Side-chain swaps in a minibinder against a Burkholderiales hydrogenase

The target is a Burkholderiales protein annotated as a hydrogenase, and the sequence may cover only one domain. Its site combines a helical face with a nearby strand and the amino terminus.

Target sequence: MCIGIPMQISRIEPGHAQCLGRGQTRRINTALVGRLQPGDWVLVFIDSAQELLSPERAQEINATLDLMEAALQGEAHDLSVGFALPSAMSQADMAALCGAPHP

Starting binder, 86 residues: SPSREELEEELRELASLMVQFLPVMMRGEESESEEEEEEEKELKRKIKRKLRRLRKRSKGNPEIAARLRGFDVIFRAMEEERAAAQ

Backbone model:
Amino acid sequence: MCIGIPMQISRIEPGHAQCLGRGQTRRINTALVGRLQPGDWVLVFIDSAQELLSPERAQEINATLDLMEAALQGEAHDLSVGFALPSAMSQADMAALCGAPHP
Amino acid sequence: SPSREELEEELRELASLMVQFLPVMMRGEESESEEEEEEEKELKRKIKRKLRRLRKRSKGNPEIAARLRGFDVIFRAMEEERAAAQ
């Protein structure tokens, strides 16, 4: 499952770029976008840059991803096996916590 | 004239709905039951309705409008990936 994420160009290579974003460093295929420079933001889907982003647009997308990550952490929903949610992770320790999610 | 707190709570609810949509996307082309198809349609309707409502209620608020643009991008990408998986 892939959601497009903003990444910032750190180094240009022929047909590719080294990119940084959301705690990742990745080599991204840039064939679908025009001229890029270090410092540019791109929307990355899988391993390819899909479009150039303004810094403002990159911030807007990251803010949404932040809210979704917070919602994932704050809810007992299992989106994929292995997520360690605060409420799910502390189920074995619920006796030590008063059991009220609203402290 | 909703308060900032109300708008932020609605944004968190929208984020929660989109998080609920992630497992639906991961089901792919599987043999979905009629109930699973209706759940998907209802969830998409809820997300679209909340986006539309927030757009109307946030007219004149550039901060909230900017946050909604982020949601639009992400939800559109999720819909496109789901359509490609079918």
């Amino acid at each position: 499952m892939c959601i497009g994420i903003p990444m910032q160009i750190s180094r240009i290579e022929p047909g590719h770029a080294q990119c940084l974003g959301r705690g990742q460093t990745r080599r991204i295929n840039t064939a679908l976008v025009g001229r890029l420079q270090p410092g540019d933001w791109v929307l990355v889907f899988i391993d390819s840059a899909q479009e150039l982003l303004s810094p403002e647009r990159a911030q807007e997308i990251n803010a949404t991803l932040d809210l979704m990550e917070a919602a994932l952490q704050g809810e007992a929903h299992d989106l994929s096996v292995g997520f360690a949610l605060p409420s799910a992770m502390s189920q074995a320790d619920m006796a030590a916590l008063c059991g009220a999610p609203h402290p | 004239s909703p308060s900032r707190e109300e708008l932020e709570e609605e944004l968190r609810e929208l984020a929660s709905l989109m998080v609920q949509f992630l497992p639906v996307m991961m089901r792919g082309e599987e043999s979905e039951s009629e109930e699973e198809e209706e759940e998907e349609k209802e969830l998409k309707r809820k997300i679209k309705r909340k986006l539309r409502r927030l757009r109307k209620r946030s007219k004149g608020n550039p901060e909230i409008a900017a946050r909604l643009r982020g949601f639009d991008v992400i939800f559109r990408a999720m819909e496109e990936e789901r359509a490609a998986a079918q």

At the start, the binder's first helix rests Ala15, Met18 and Val19 around target Met68, while Leu22 and Met25 reach target Ile3 and Met1. Its third helix runs past target Glu60, Ile61 and Thr64 toward target Phe45. None of these binders has been made or assayed; structures and binding effects alike are computed. Each design applies swaps chosen by a script to the incumbent, the best design so far.

1. Q: Does Ala66→Phe + Ile74→Lys improve binding, or is it a liability? A: It is predicted to be a severe liability, and no reliable bound arrangement emerges. Both swaps lie in the binder's third helix, where Ala66 touches target Glu60 and Ile74 nestles among target Ile3, Ile61, Thor64, Leu65 and Met68. Burying lysine's charge in that largely hydrophobic pocket is probably costly, though the bulky phenylalanine may contribute.

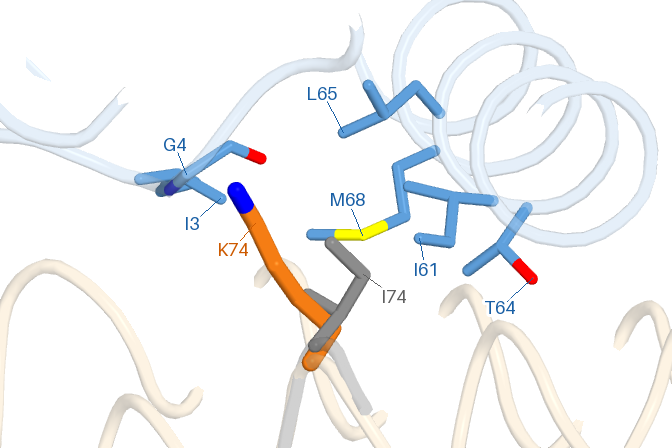
Ile74→Lys overlaid on the earlier pose near target Ile3, Ile61, Leu65 and Met68, with the old side chain gray, the new one orange and target residues blue. Each close-up shows one of several predicted models, with close polar atoms joined by dashes; the description keeps to bonds found in a majority of the models.

2. Q: Does Ala66→Lys + Glu81→Met leave binding better or worse than the incumbent's? A: Far worse, by prediction. Lysine might seem to suit target Glu60, and methionine target Phe45, against which binder Glu81 rests. Yet the binder can no longer be placed with confidence, so contacts cannot show which swap is responsible.

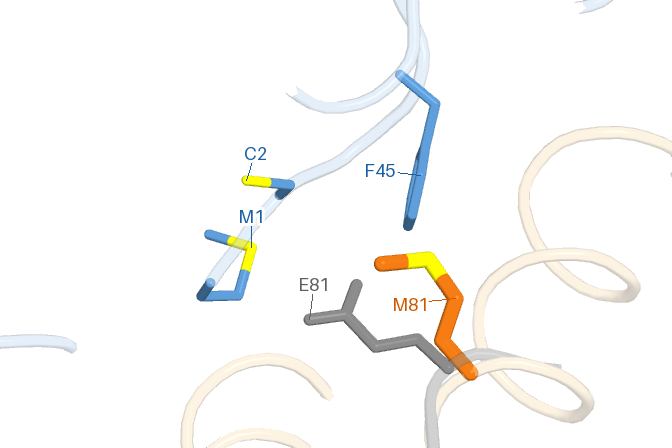
Glu81→Met overlaid on the earlier pose, beside target Met1, Cys2 and Phe45.

3. Q: What is the effect of Leu11→Met + Val19→Gln on binding? A: Strongly negative in the prediction, with no settled complex. In the binder's first helix, Leu11 only grazes target Leu67, whereas Val19 lies against target Met68, Leu72 and Leu79. A polar amide on that greasy patch is the likelier cause.

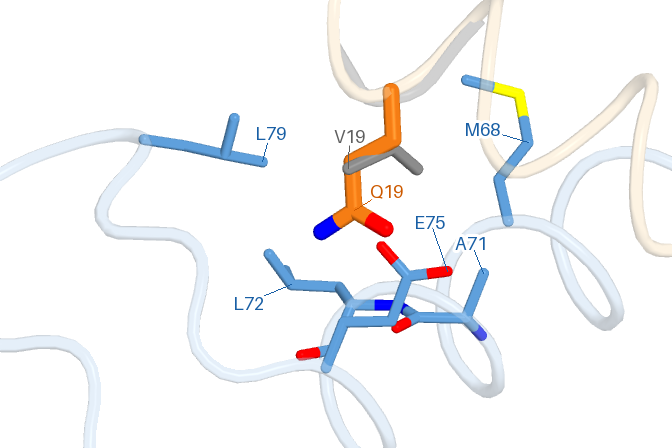
Val19→Gln overlaid on the earlier pose, facing target Met68, Leu72 and Leu79.

4. Q: What would you expect from Leu11→Met + Leu22→Asp? A: Expect weaker binding. Binder position 11 still just brushes target Leu67. Binder Leu22 covers target Ile3, but Asp22 meets target Met1 instead, and binder Met25 loses its own contact there. A short, charged side chain probably substitutes poorly on this nonpolar surface.

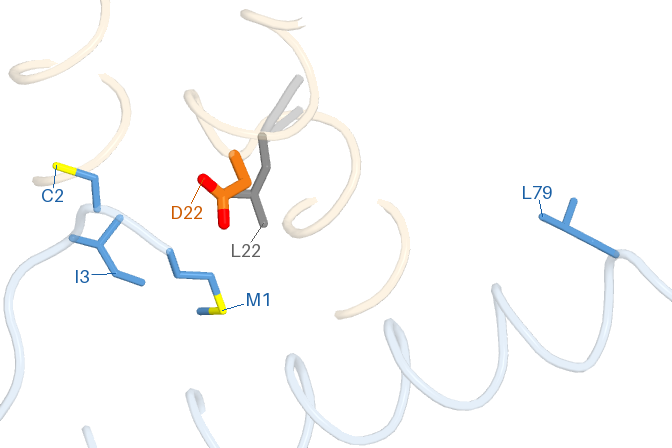
Leu22→Asp near target Met1, Cys2 and Ile3.

5. Q: Would Ala66→Met + Gly70→Glu + Glu81→Asp bind better or worse than the incumbent? A: Much worse, as modelled, with no dependable placement. Binder Gly70 skims target Glu60, Ile61 and Thor64, so glutamate plausibly brings both crowding and charge repulsion. The larger side chain at binder position 66 and the shorter one at 81 may also matter.

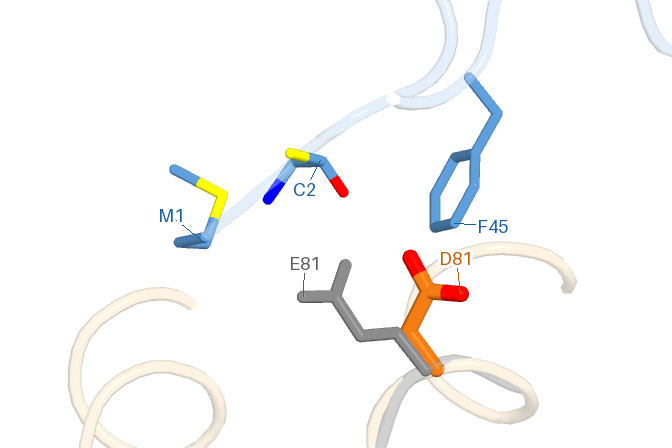
Glu81→Asp overlaid on the earlier pose, beside target Met1, Cys2 and Phe45.

6. Q: Does Ser16→Tyr + Arg69→Asn + Gly70→Ile help binding or hinder it? A: It greatly hinders predicted binding and leaves the pose uncertain. The swaps remove the serine that hydrogen-bonds to target Glu75 and the arginine that forms a salt bridge with target Glu60. They also add a branched side chain where the helices pass close together. Any of these could hurt.

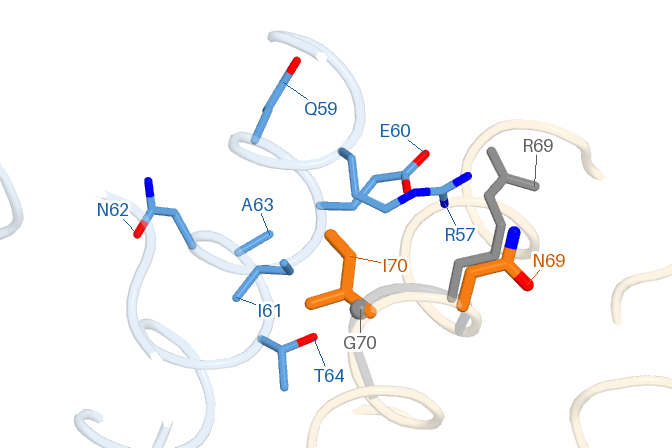
Gly70→Ile + Arg69→Asn overlaid on the earlier pose, along target Arg57, Glu60, Ile61 and Thor64.

7. Q: What is the effect of Arg67→Val, in brief? A: Sharply negative, as computed, with no trustworthy complex. Binder Arg67 makes only glancing contact with target Thor64 and Leu67, which does not explain so large a loss. Valine branches at its beta carbon and favors helices less than arginine does, so it may unsettle the third helix.

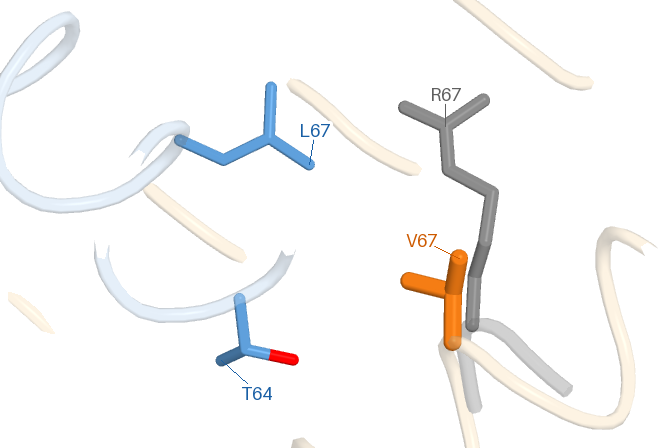
Arg67→Val overlaid on the earlier pose, near target Thor64 and Leu67.

8. Q: What would you expect if Ala66→Val were applied alone? A: Expect weaker binding. Both side chains touch target Glu60, so the extra bulk buys no new partner. This single swap suggests that binder position 66 has little use for a larger, branched residue.

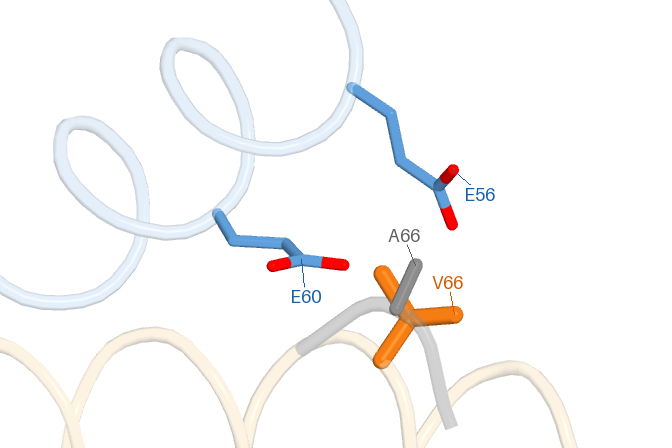
Ala66→Val beside target Glu56 and Glu60.

9. Q: Would Arg67→Gln + Glu81→Gln bind better or worse than the incumbent? A: Neither; predicted binding is about the same. Binder Gln67 hydrogen-bonds to target Thor64 and touches target Ala63 and Leu67. Binder Gln81 keeps target Phe45 and adds target Met1, while binder Met78 reaches target Ile3. These added contacts bring no clear gain, and the starting design remains the incumbent.

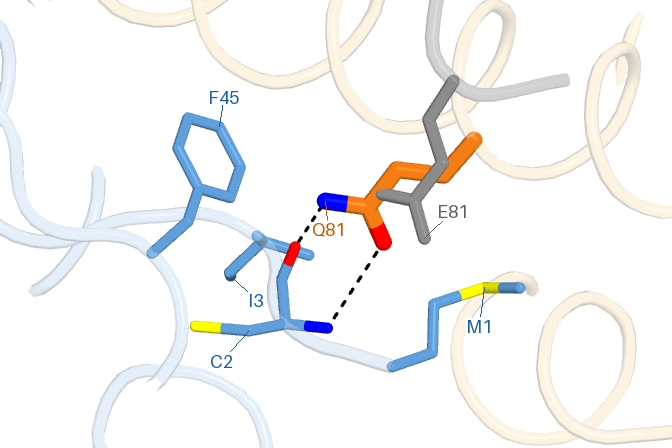
Glu81→Gln among target Met1, Cys2, Ile3 and Phe45.

10. Q: Does Ala66→Gly + Glu81→Gln improve binding, or is it a liability? A: It improves predicted binding, and both swaps carry forward. Binder Gly66 eases off target Glu60. Binder Gln81 stays against target Phe45 and hydrogen-bonds to the backbone of target Cys2; its amide can donate a hydrogen bond, which a carboxylate cannot. The extra room, the new bond or both may account for the gain.

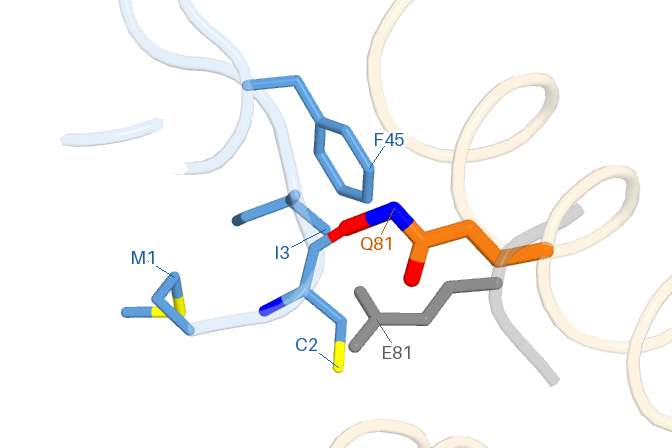
Glu81→Gln with target Met1, Cys2 and Phe45.

11. Q: Does Glu39→Arg + Val73→Leu + Ala77→Gln leave binding better or worse? A: Better, by prediction, and this design becomes the incumbent. Binder Leu73 keeps valine's contact with target Ile61 and has a longer reach. Where Ala77 has no steady partner, Gln77 hydrogen-bonds to the backbone of target Gly4. Position 39, in the binder's second helix, has no lasting target contact either way, so the other swaps seem likelier contributors.

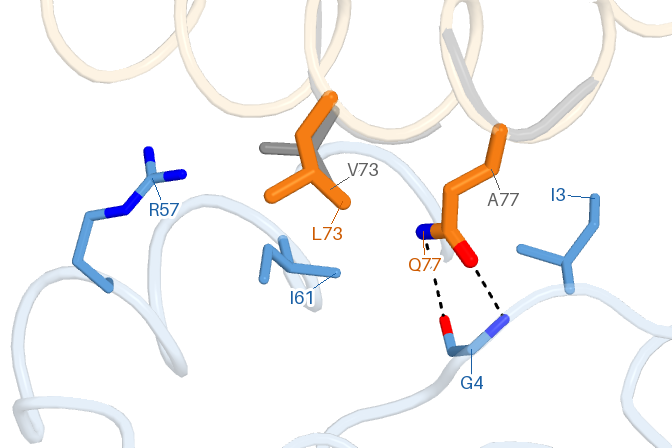
Val73→Leu + Ala77→Gln near target Ile3, Gly4 and Ile61, with the old binder overlaid on the new pose.

12. Q: What is the effect of Leu73→Ile + Met78→His? A: Negative, as modelled. Binder Ile73 still meets target Ile61, but His78 gives up methionine's contact with target Ile3. Binder Gln81 also loses its bond to target Cys2, and binder Met25 shifts from target Met1 to Ile3. The more polar histidine may loosen this end of the interface, though isoleucine's branching could share the blame.

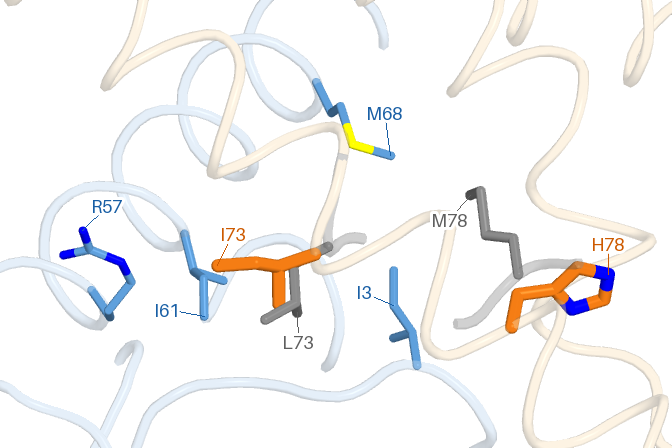
Leu73→Ile + Met78→His near target Ile3, Ile61 and Met68.

13. Q: What would you expect from Arg69→Tyr? A: Expect stronger binding; the swap joins the incumbent. Binder Arg69 pairs with target Glu60 but also sits near the positive charge of target Arg57. Tyrosine instead lies against target Arg57 and Ile61. Relief of repulsion and new ring packing apparently outweigh losing both the salt bridge and binder Met78's contact with target Ile3.

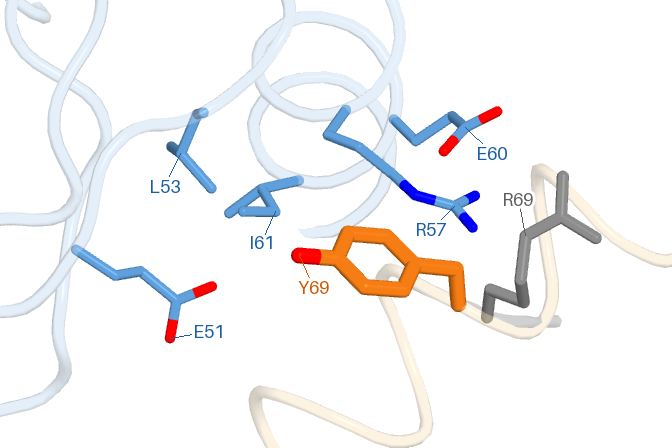
Arg69→Tyr beside target Arg57, Glu60 and Ile61.

14. Q: Would Arg27→Asn + Gln77→Arg bind better or worse than the incumbent? A: Worse, in the prediction. Binder position 27 lies in a loop with no steady target partner before or after. Binder Arg77 still touches target Ile3 but lacks glutamine's bond to target Gly4, and the bond from binder Gln81 to target Cys2 goes too. Losing these backbone bonds is a plausible cause.

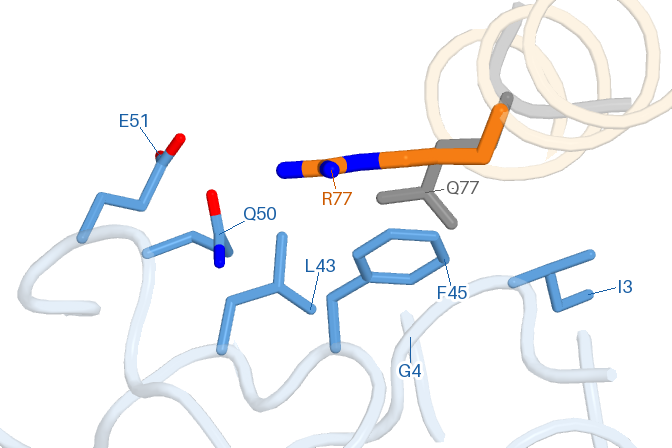
Gln77→Arg near target Ile3, Gly4, Phe45 and Glu51.

15. Q: Is Gly70→Leu + Leu73→Ile an improvement or a liability? A: A major predicted liability, leaving no convincing bound pose. Binder Leu73 contacts target Leu43 and Ile61 in the incumbent, and isoleucine may fit there less well. Design 12 keeps a pose with Ile73, however, so suspicion falls mainly on binder Leu70 crowding the target helix.

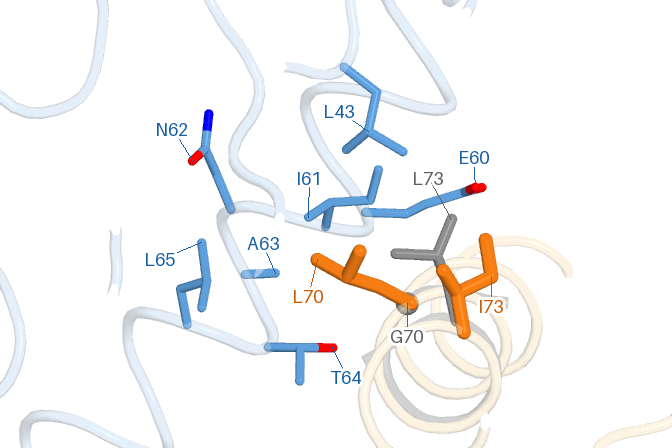
Gly70→Leu + Leu73→Ile overlaid on the earlier pose, near target Leu43, Glu60, Ile61 and Thor64.

16. Q: Does Gln81→Trp leave binding better or worse? A: Neither; computed binding looks about equal, and Gln81 stays. Tryptophan touches target Met1 but gives up target Cys2 and Phe45, including the backbone bond. Its broad ring may compensate, or that bond may contribute only modestly.

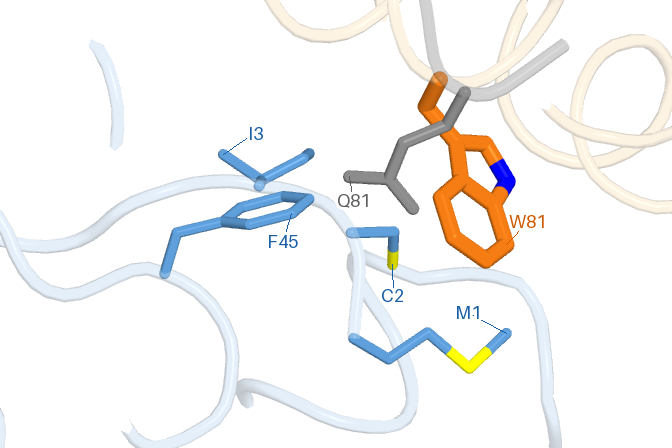
Gln81→Trp beside target Met1, Cys2 and Phe45.

17. Q: What is the effect of Arg39→Lys + Gly70→Ala? A: Neutral, by prediction, so the incumbent stands. Binder position 39 remains without a steady partner. The methyl of binder Ala70 meets target Glu60 and Ile61, while binder Phe71 loses its backbone hydrogen bond to target Thor64 and its contact with target Leu67. The gains and losses seem to cancel.

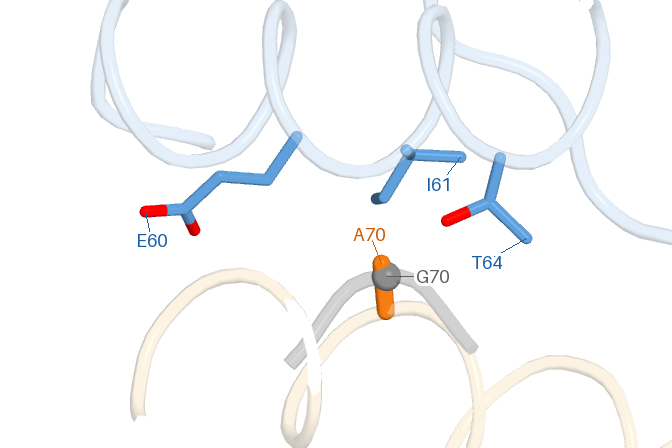
Gly70→Ala facing target Glu60, Ile61 and Thor64.

18. Q: What would you expect from Leu11→Met + Gln81→Asn? A: Expect roughly unchanged binding; neither swap is kept. Binder Met11, like leucine, hardly reaches target Leu67. The shorter Asn81 lets go of target Phe45 but retains target Met1 and the bond to target Cys2, while binder Met26 gains target Leu97. Either amide appears adequate here.

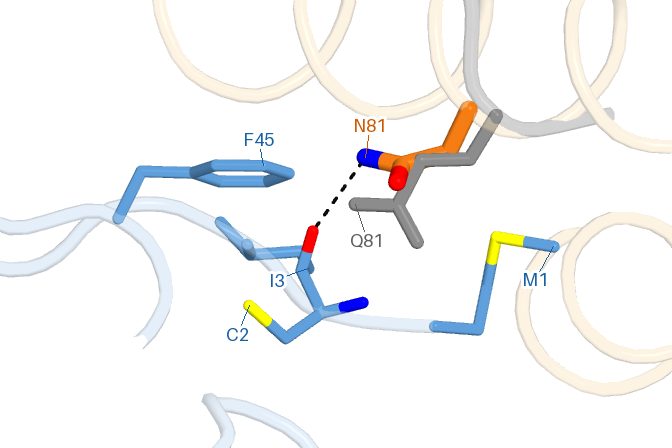
Gln81→Asn near target Met1, Cys2 and Phe45.

19. Q: Would Gly66→Asn + Tyr69→Arg + Gln77→Leu bind better or worse than the incumbent? A: Far worse, as predicted. Binder Arg69 regains the salt bridge to target Glu60 but again faces target Arg57, undoing a favorable swap. Binder Leu77 loses target Ile3 and Gly4, and Asn66 merely brushes target Glu60. Binder Met25, Leu73 and Ile74 lose target Met1, Leu43 and Met68, respectively, which suggests that the disturbance spreads across the interface.

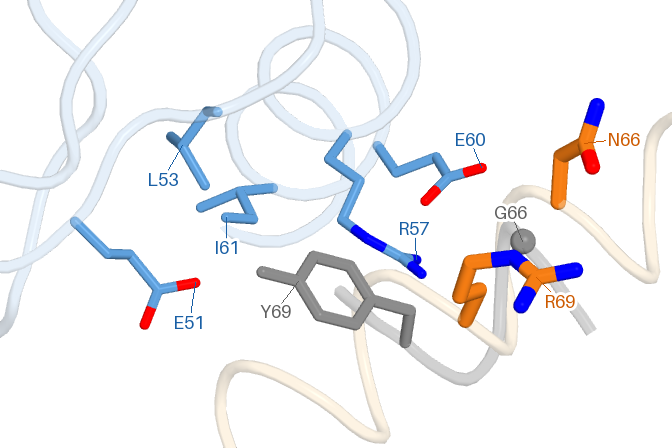
Tyr69→Arg + Gly66→Asn near target Arg57, Glu60 and Ile61.

The best overall is design 13, predicted to bind far better than the start and modelled with a confident interface. It carries Glu39→Arg + Ala66→Gly + Arg69→Tyr + Val73→Leu + Ala77→Gln + Glu81→Gln.

Final sequence: SPSREELEEELRELASLMVQFLPVMMRGEESESEEEEEREKELKRKIKRKLRRLRKRSKGNPEIAGRLYGFDLIFRQMEEQRAAAQ

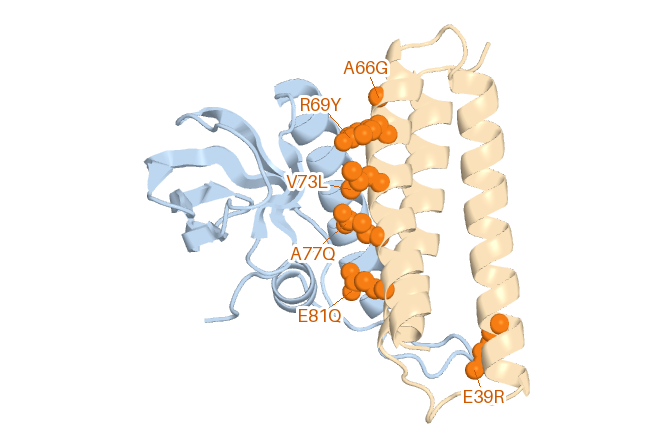
The whole final complex, with the target pale blue, the binder pale orange and side chains that differ from the start as orange spheres.

The predictions favor a hydrophobic center against this target. Binder Ile74 fills the pocket around target Ile3, Ile61, Leu65 and Met68, flanked by binder Phe71 and Leu73. On the binder's first helix, Ala15, Met18 and Val19 cover target Met68, while binder Leu22, Pro23, Met25 and Met26 extend the packing to target Met1, Pro86, Met89 and Leu97.

Around that center, the predictions favor glycine at binder position 66, glycine or alanine at 70, and tyrosine at 69 beside target Arg57. Glutamine at binder position 77 reaches the backbone of target Gly4. Binder position 81 is more permissive, accepting glutamine, asparagine or tryptophan.

The clearest things to avoid, each shown by a single swap, are valine at binder position 66 or 67 and arginine in place of Tyr69. Designs with combined swaps also argue, less directly, against polar or charged residues at binder positions 19, 22 and 74, bulk at 70, isoleucine at 73, and replacing Gln77 or Met78.